Target, a DUF2914 domain-containing protein from Acetobacteraceae: MQPKLRTARMTVYLADGEPSFTEECHVRLNPSTNGLEVIYTDHNGQEVAYQGAERGPGHWRLRCPQNGGEASLHAFPGSLIYEGWWVECGIEGMWRIAIDAESE

Starting binder, a nanobody numbered sequentially along its chain: QVQLQESGGGLVQPGGSLRLSCIASGRTDDLKAMGWFRQVPGKERTFVSGINLILGNTYYVNSVKGRFTISRDRAKNTVYLQMNSLKPEDTAVYYCAAVSDGRDWDYWGQGTQVTVSS

Here is the predicted structure of the unmutated complex.
């Protein structure tokens, strides 16, 4: 079964102390592989996708092959919140990713 | 505003070298990163290498690691990309880019052509 792509809000904290900002992203968790994917659209309208496997309980190390980006995200079991560090193209910071409650 | 001007592109044989330069002018005190992207016609512009101007860390896409080196001359507001062991797949227009706010690459040069061909 293909895991569902979930809409989320990503708060971006920059390491240089600039004000944080929040934007939309999408998250996919594949329970059969324990893989996590985080997808957002950059300023130029291009898709940026981070993906990787669980490295320990509630911990994912992600990579973005297109731009050499890396991230380390953590979540409690069953949580809709993923948090951790990222680095991308010479810019670094923290993410807080809150998956929207599913409505049907 | 920030203006970026690339130079150093050209035609080179496989295995050759080129050094690209990017001079930043204008309000350069607020820049926090500069870097190089490249674009092959019909494809998306992709990251090549970047340098964090505050921390000094350098970054490379895997396909260029060990062959390309990014560096800067702070006094001249200039960033360099030394490209060694060039391959035909490195053929592209190379763009210098910069970040001043957030994580957005808002400043771009006009590009310089690099062609690696026999």

The site on the target combined strands bearing Val12, Tyr40, Trp86, Glu88, Ile91 and Glu92 with loops bearing Asp16, Glu18, His43, Cys89 and Gly90. All structures and binding effects here were computed, not measured. Mutations were made in the binder and carried forward only when they improved on the running best.

## Trial 1: N52F and D106N

Asn52 in CDR2 hydrogen-bonded to the target's Gly90 backbone, and Asp106 in CDR3 to its His43. The model said the pair weakened the interface. No reliable pose emerged. Phenylalanine cannot make asparagine's side-chain hydrogen bond, but either mutation could have been responsible.

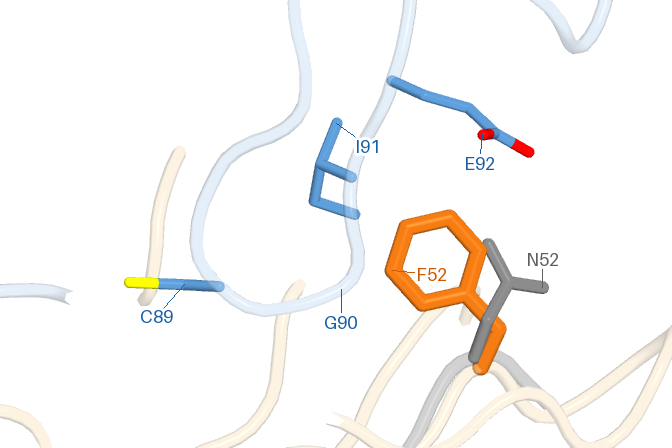
N52F laid onto the earlier pose, with the old side chain gray, the new one orange and target residues Cys89 to Glu92 blue. Each close-up shows one of several predicted models, with close polar atoms joined by dashes; only those that persist from model to model count as bonds in the text.

## Trial 2: G102K and R103N

In CDR3, Gly102 made a backbone hydrogen bond to the target's Glu18. Arg103 salt-bridged to target Glu23, hydrogen-bonded to Tyr40 and lay against Tyr40 and Trp86. The variant was predicted to bind more weakly than the running best. Its placement was uncertain. Asparagine lacks arginine's reach and charge, though the two effects were not separated.

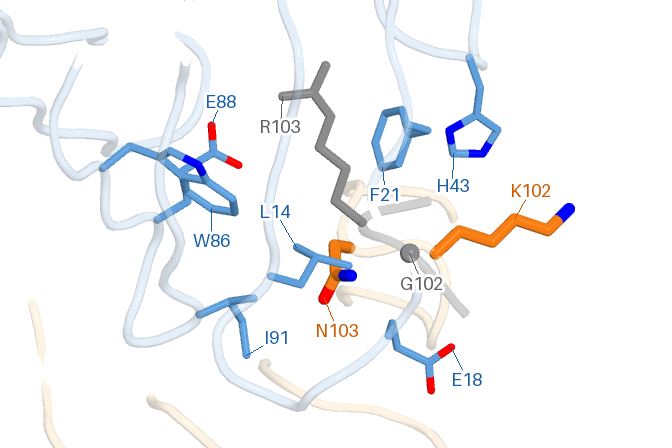
G102K and R103N near target Glu18, Trp86 and Glu88.

## Trial 3: Y59V

Tyr59 in CDR2 rested on the target's Val87 and Gly90. Modeling suggested that, upon Y59V, the binder lost affinity. The variant had no dependable pose; valine was probably too short to cover the same surface.

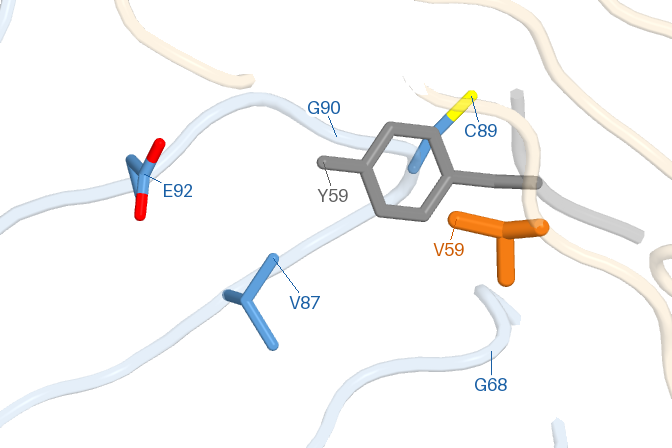
Y59V near target Val87, Cys89 and Gly90.

## Trial 4: L55H

Leu55 in CDR2 only grazed the target's Glu92. With L55H in place, the modeled binder appeared to roughly match the running best, so the mutation was not kept. Histidine leaned on Glu92 and hydrogen-bonded to it, perhaps gaining only enough to offset the water displaced.

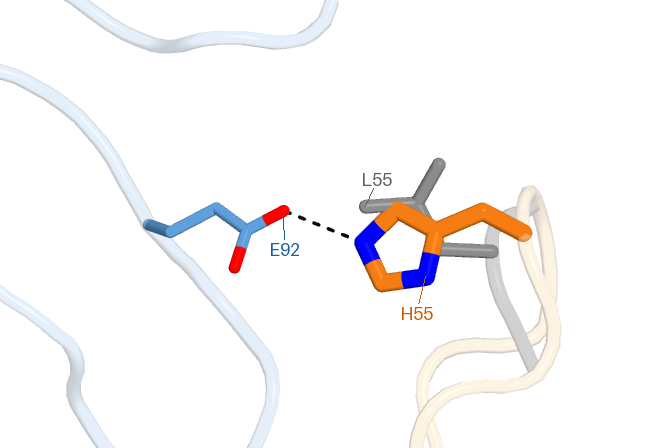
L55H beside target Glu92.

## Trial 5: K32P and I54M

Lys32 in CDR1 formed salt bridges with the target's Asp16 and Glu18 and lay against Ile91. Ile54 in CDR2 brushed target Asp16. For predicted binding, the pair was detrimental. The model could not place the variant confidently. Proline removes the positive charge and constrains the backbone, a plausible cause, although I54M was not tested alone.

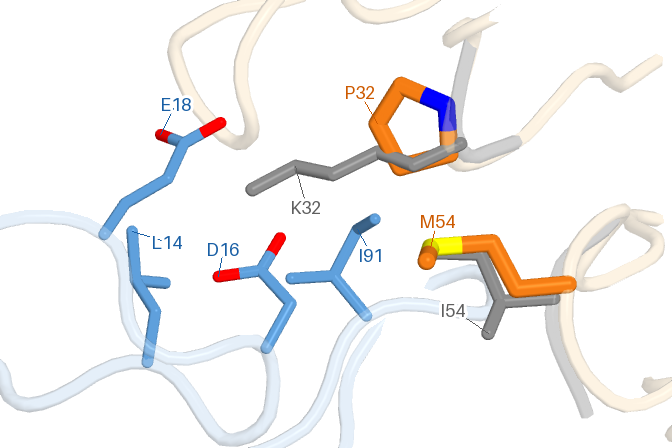
K32P and I54M laid onto the earlier pose near target Asp16, Glu18 and Ile91.

## Trial 6: D104K

Asp104 in CDR3 sat against the target's His43. The model said D104K weakened the interface. No convincing pose resulted. A short carboxylate may have suited the histidine better than a long, positive side chain.

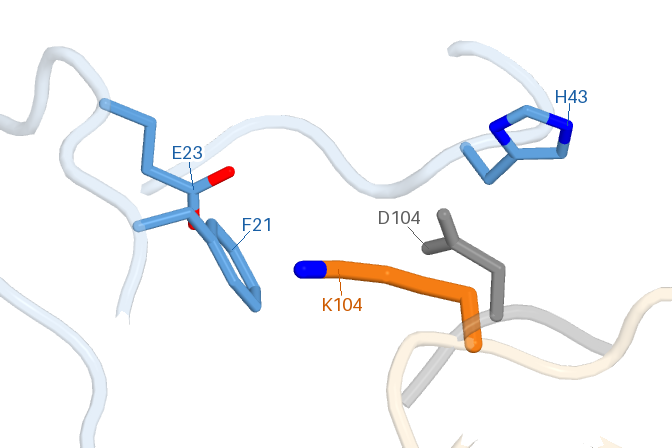
D104K laid onto the earlier pose near target Phe21, Glu23 and His43.

## Trial 7: I54K and L55K

Ile54 and Leu55 made only glancing contact with the target's Asp16 and Glu92, respectively. The variant was predicted to bind more tightly and became the running best. Lys55 salt-bridged to Glu92 and hydrogen-bonded to the target's Gly90 backbone, while Lys54 found no lasting partner. Binder Phe47 also gained contact with target Gly68. Positive charge probably suited this acidic surface, but neither lysine was tested alone.

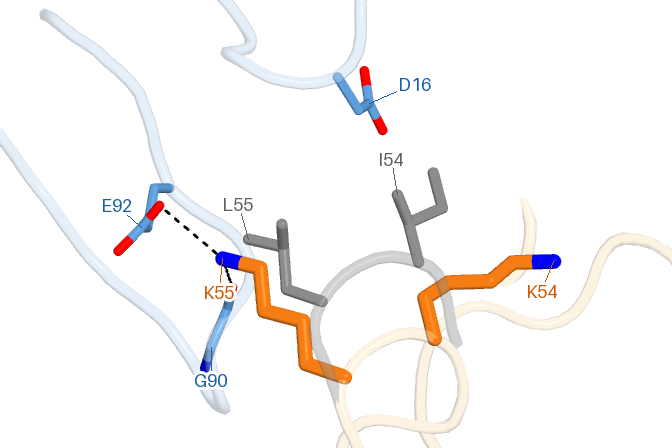
I54K and L55K near target Asp16, Gly90 and Glu92.

## Trial 8: G102T and D104E

Gly102 still bonded to the target's Glu18. Asp104 now lay against target Asp42 and His43, hydrogen-bonding to the histidine's side chain and backbone. Modeling suggested that the binder lost a great deal of affinity. Its pose was unresolved. Branched threonine may have strained the loop, or the longer glutamate may have overshot His43.

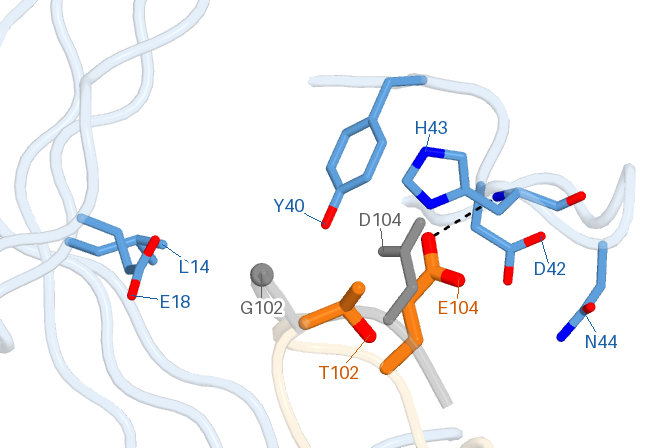
G102T and D104E near target Glu18, Asp42 and His43.

## Trial 9: A33W

Ala33 in CDR1 now rested on the target's Cys89. With A33W in place, the modeled binder appeared to underperform the running best. Tryptophan lay on target Gly90 and Ile91 instead. Despite some gains elsewhere, binder Lys32 lost Ile91, Phe47 lost Gly68 and Asn52 lost its bond to the Cys89 backbone. The large ring probably displaced a closely fitting surface.

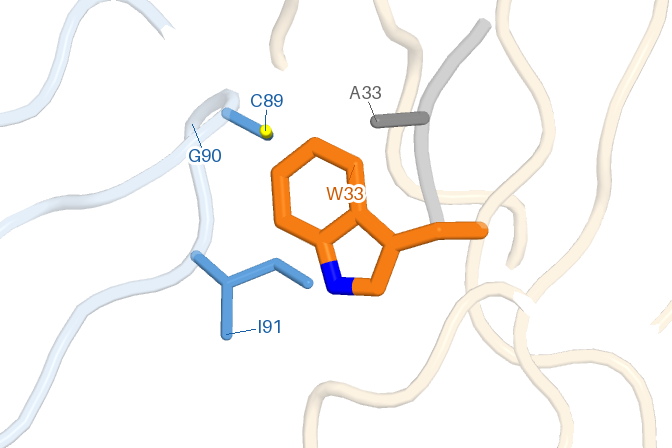
A33W against target Cys89, Gly90 and Ile91.

## Trial 10: G56D and D101S

Gly56 in CDR2 had no persistent target contact, while Asp101 in CDR3 sat near the target's similarly charged Glu18. For predicted binding, the pair was beneficial, and it entered the running best. Ser101 only skimmed Glu18, and Asp56 stayed clear of the target. Relief of repulsion was a likely reason, though D101S was not isolated and binder Glu44 now approached target Glu47, another like-charge pairing.

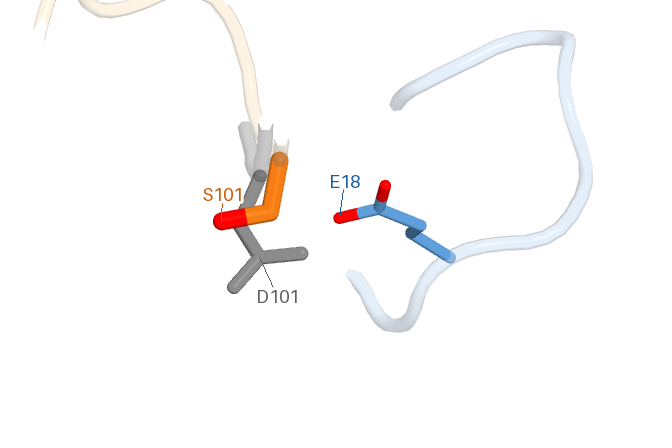
D101S beside target Glu18.

## Trial 11: D104G

Asp104 held the target's His43 through packing and hydrogen bonds. The model said D104G weakened the interface. Glycine gave up those contacts and merely brushed target Glu88. The hydrogen bonds from binder Lys55 to Gly90 and Gly102 to Glu18 also disappeared, suggesting that aspartate helped hold the wider interface in position.

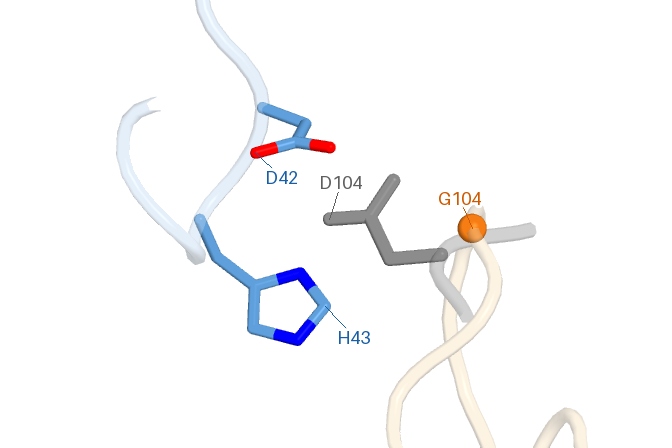
D104G near target Asp42 and His43.

## Trial 12: R103L

Arg103 now lay among the target's Val12, Tyr40, Trp86, Glu88 and Trp95, with a hydrogen bond to Tyr40 and a salt bridge to Glu88. The variant was predicted to bind far more weakly than the running best. Leucine kept only the packing against Trp86 and Glu88. This pocket apparently needed both arginine's length and its charged tip.

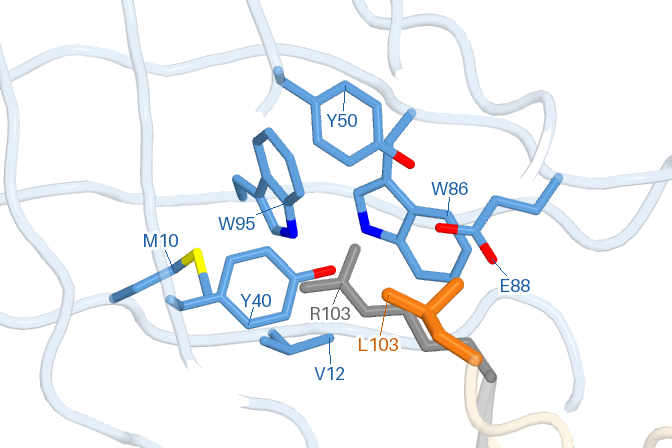
R103L among target Val12, Tyr40, Trp86, Glu88 and Trp95.

## Trial 13: G50D and R103Y

Gly50 in CDR2 lightly touched the target's Cys89, and Arg103 occupied the aromatic pocket beside target Glu88. Modeling suggested that the binder's affinity fell sharply. No trustworthy pose was found. Tyrosine could not replace the salt bridge, and aspartate may have crowded Cys89, but their shares were unknown.

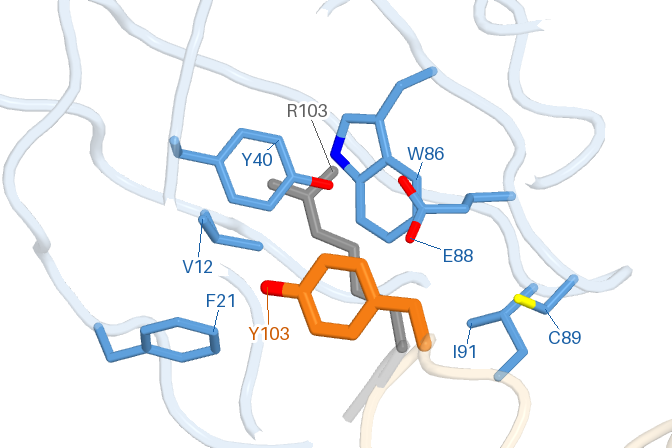
R103Y near target Tyr40, Trp86 and Glu88.

## Trial 14: G102Y

Gly102 touched the target through its backbone bond to Glu18. With G102Y in place, the modeled binder appeared to fall far short of the running best. Tyrosine nestled against target Val12, Leu14, Phe21 and Trp86, but the Glu18 bond vanished, as did those from binder Glu44 to Gln66 and Asn52 to Cys89. Together with the lysine and threonine variants, this suggested that the loop needed glycine's small size or flexibility.

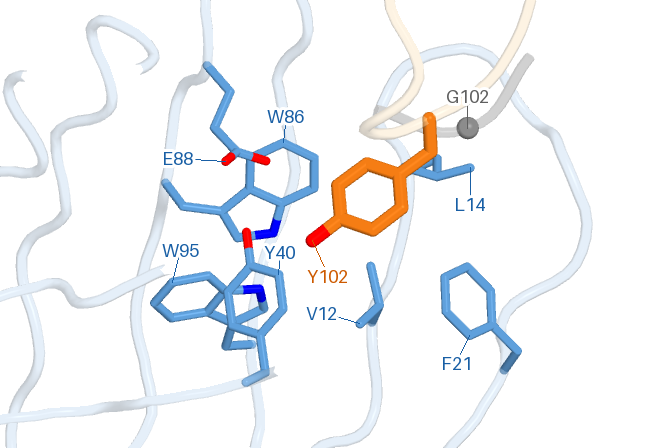
G102Y among target Val12, Leu14, Phe21 and Trp86.

## Trial 15: I51M

Ile51 in CDR2 had only marginal contact with the target's Cys89. For predicted binding, I51M was beneficial, and it was carried forward. Methionine touched Cys89 just as lightly, so the contacts did not explain the gain.

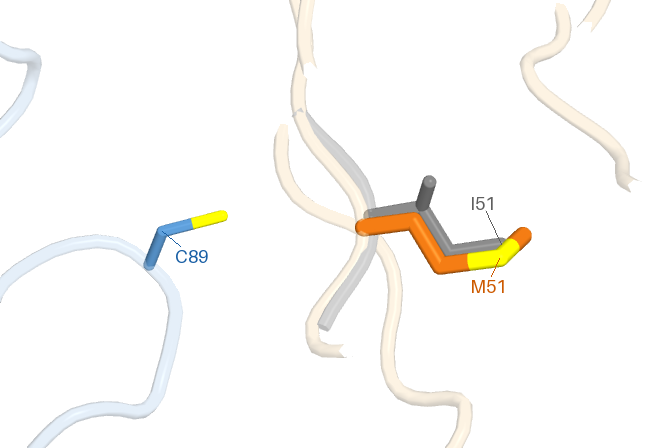
I51M near target Cys89.

## Trial 16: A33L and R103W

Ala33 sat on the target's Cys89, while Arg103 filled its pocket and bonded to target Tyr40 and Glu88. The model said the pair greatly weakened the interface. Trp103 lay outside the pocket, against target Ala15, Asp16, Glu18 and Ile91, hydrogen-bonding to the Ala15 backbone. Leu33 moved onto Gly90 and Ile91, and binder Lys32 lost Ile91, as with A33W. Both mutations may have contributed.

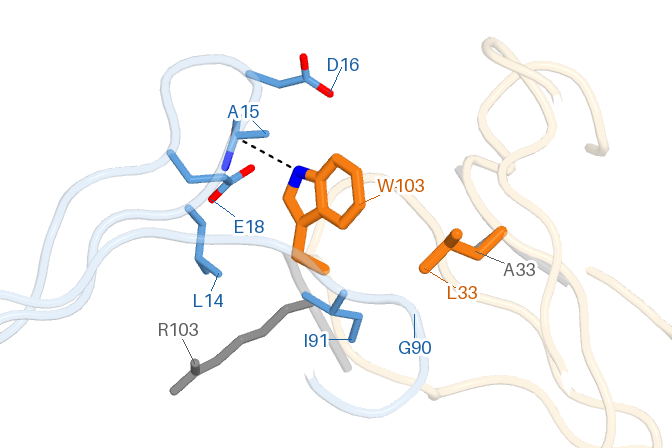
A33L and R103W near target Ala15, Asp16, Glu18, Gly90 and Ile91, with the old binder laid onto the new pose.

## The overall best

The best design, from trial 15, carried I51M, I54K, L55K, G56D and D101S. It was predicted to bind far better than the starting nanobody, with moderate confidence in the modeled interface.

Final sequence: QVQLQESGGGLVQPGGSLRLSCIASGRTDDLKAMGWFRQVPGKERTFVSGMNLKKDNTYYVNSVKGRFTISRDRAKNTVYLQMNSLKPEDTAVYYCAAVSSGRDWDYWGQGTQVTVSS

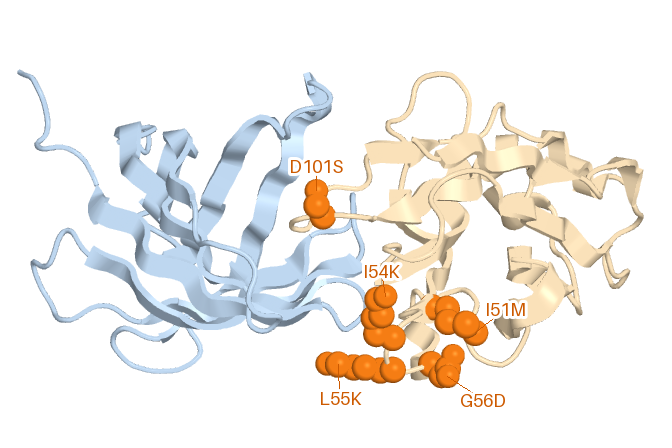
The final complex, with the target pale blue, the binder pale orange and side chains that differ from the start as orange spheres.

## What the target wanted

The predictions favored a CDR3 with glycine at 102, arginine at 103 reaching past the target's aromatics to Glu88, and aspartate at 104 holding its His43. Around the target's Cys89 to Ile91, they favored a small residue at binder position 33 and tyrosine at 59, with Asn52 bonding to the target backbone. On less direct evidence, the target's acidic residues suited lysine at 32 and 55 and a neutral residue at 101. Methionine was preferred at 51, for no visible reason. The changes to avoid were added bulk at 33 or 102, a short side chain at 59, and replacement of Arg103 or Asp104, even when the newcomer made fresh contacts.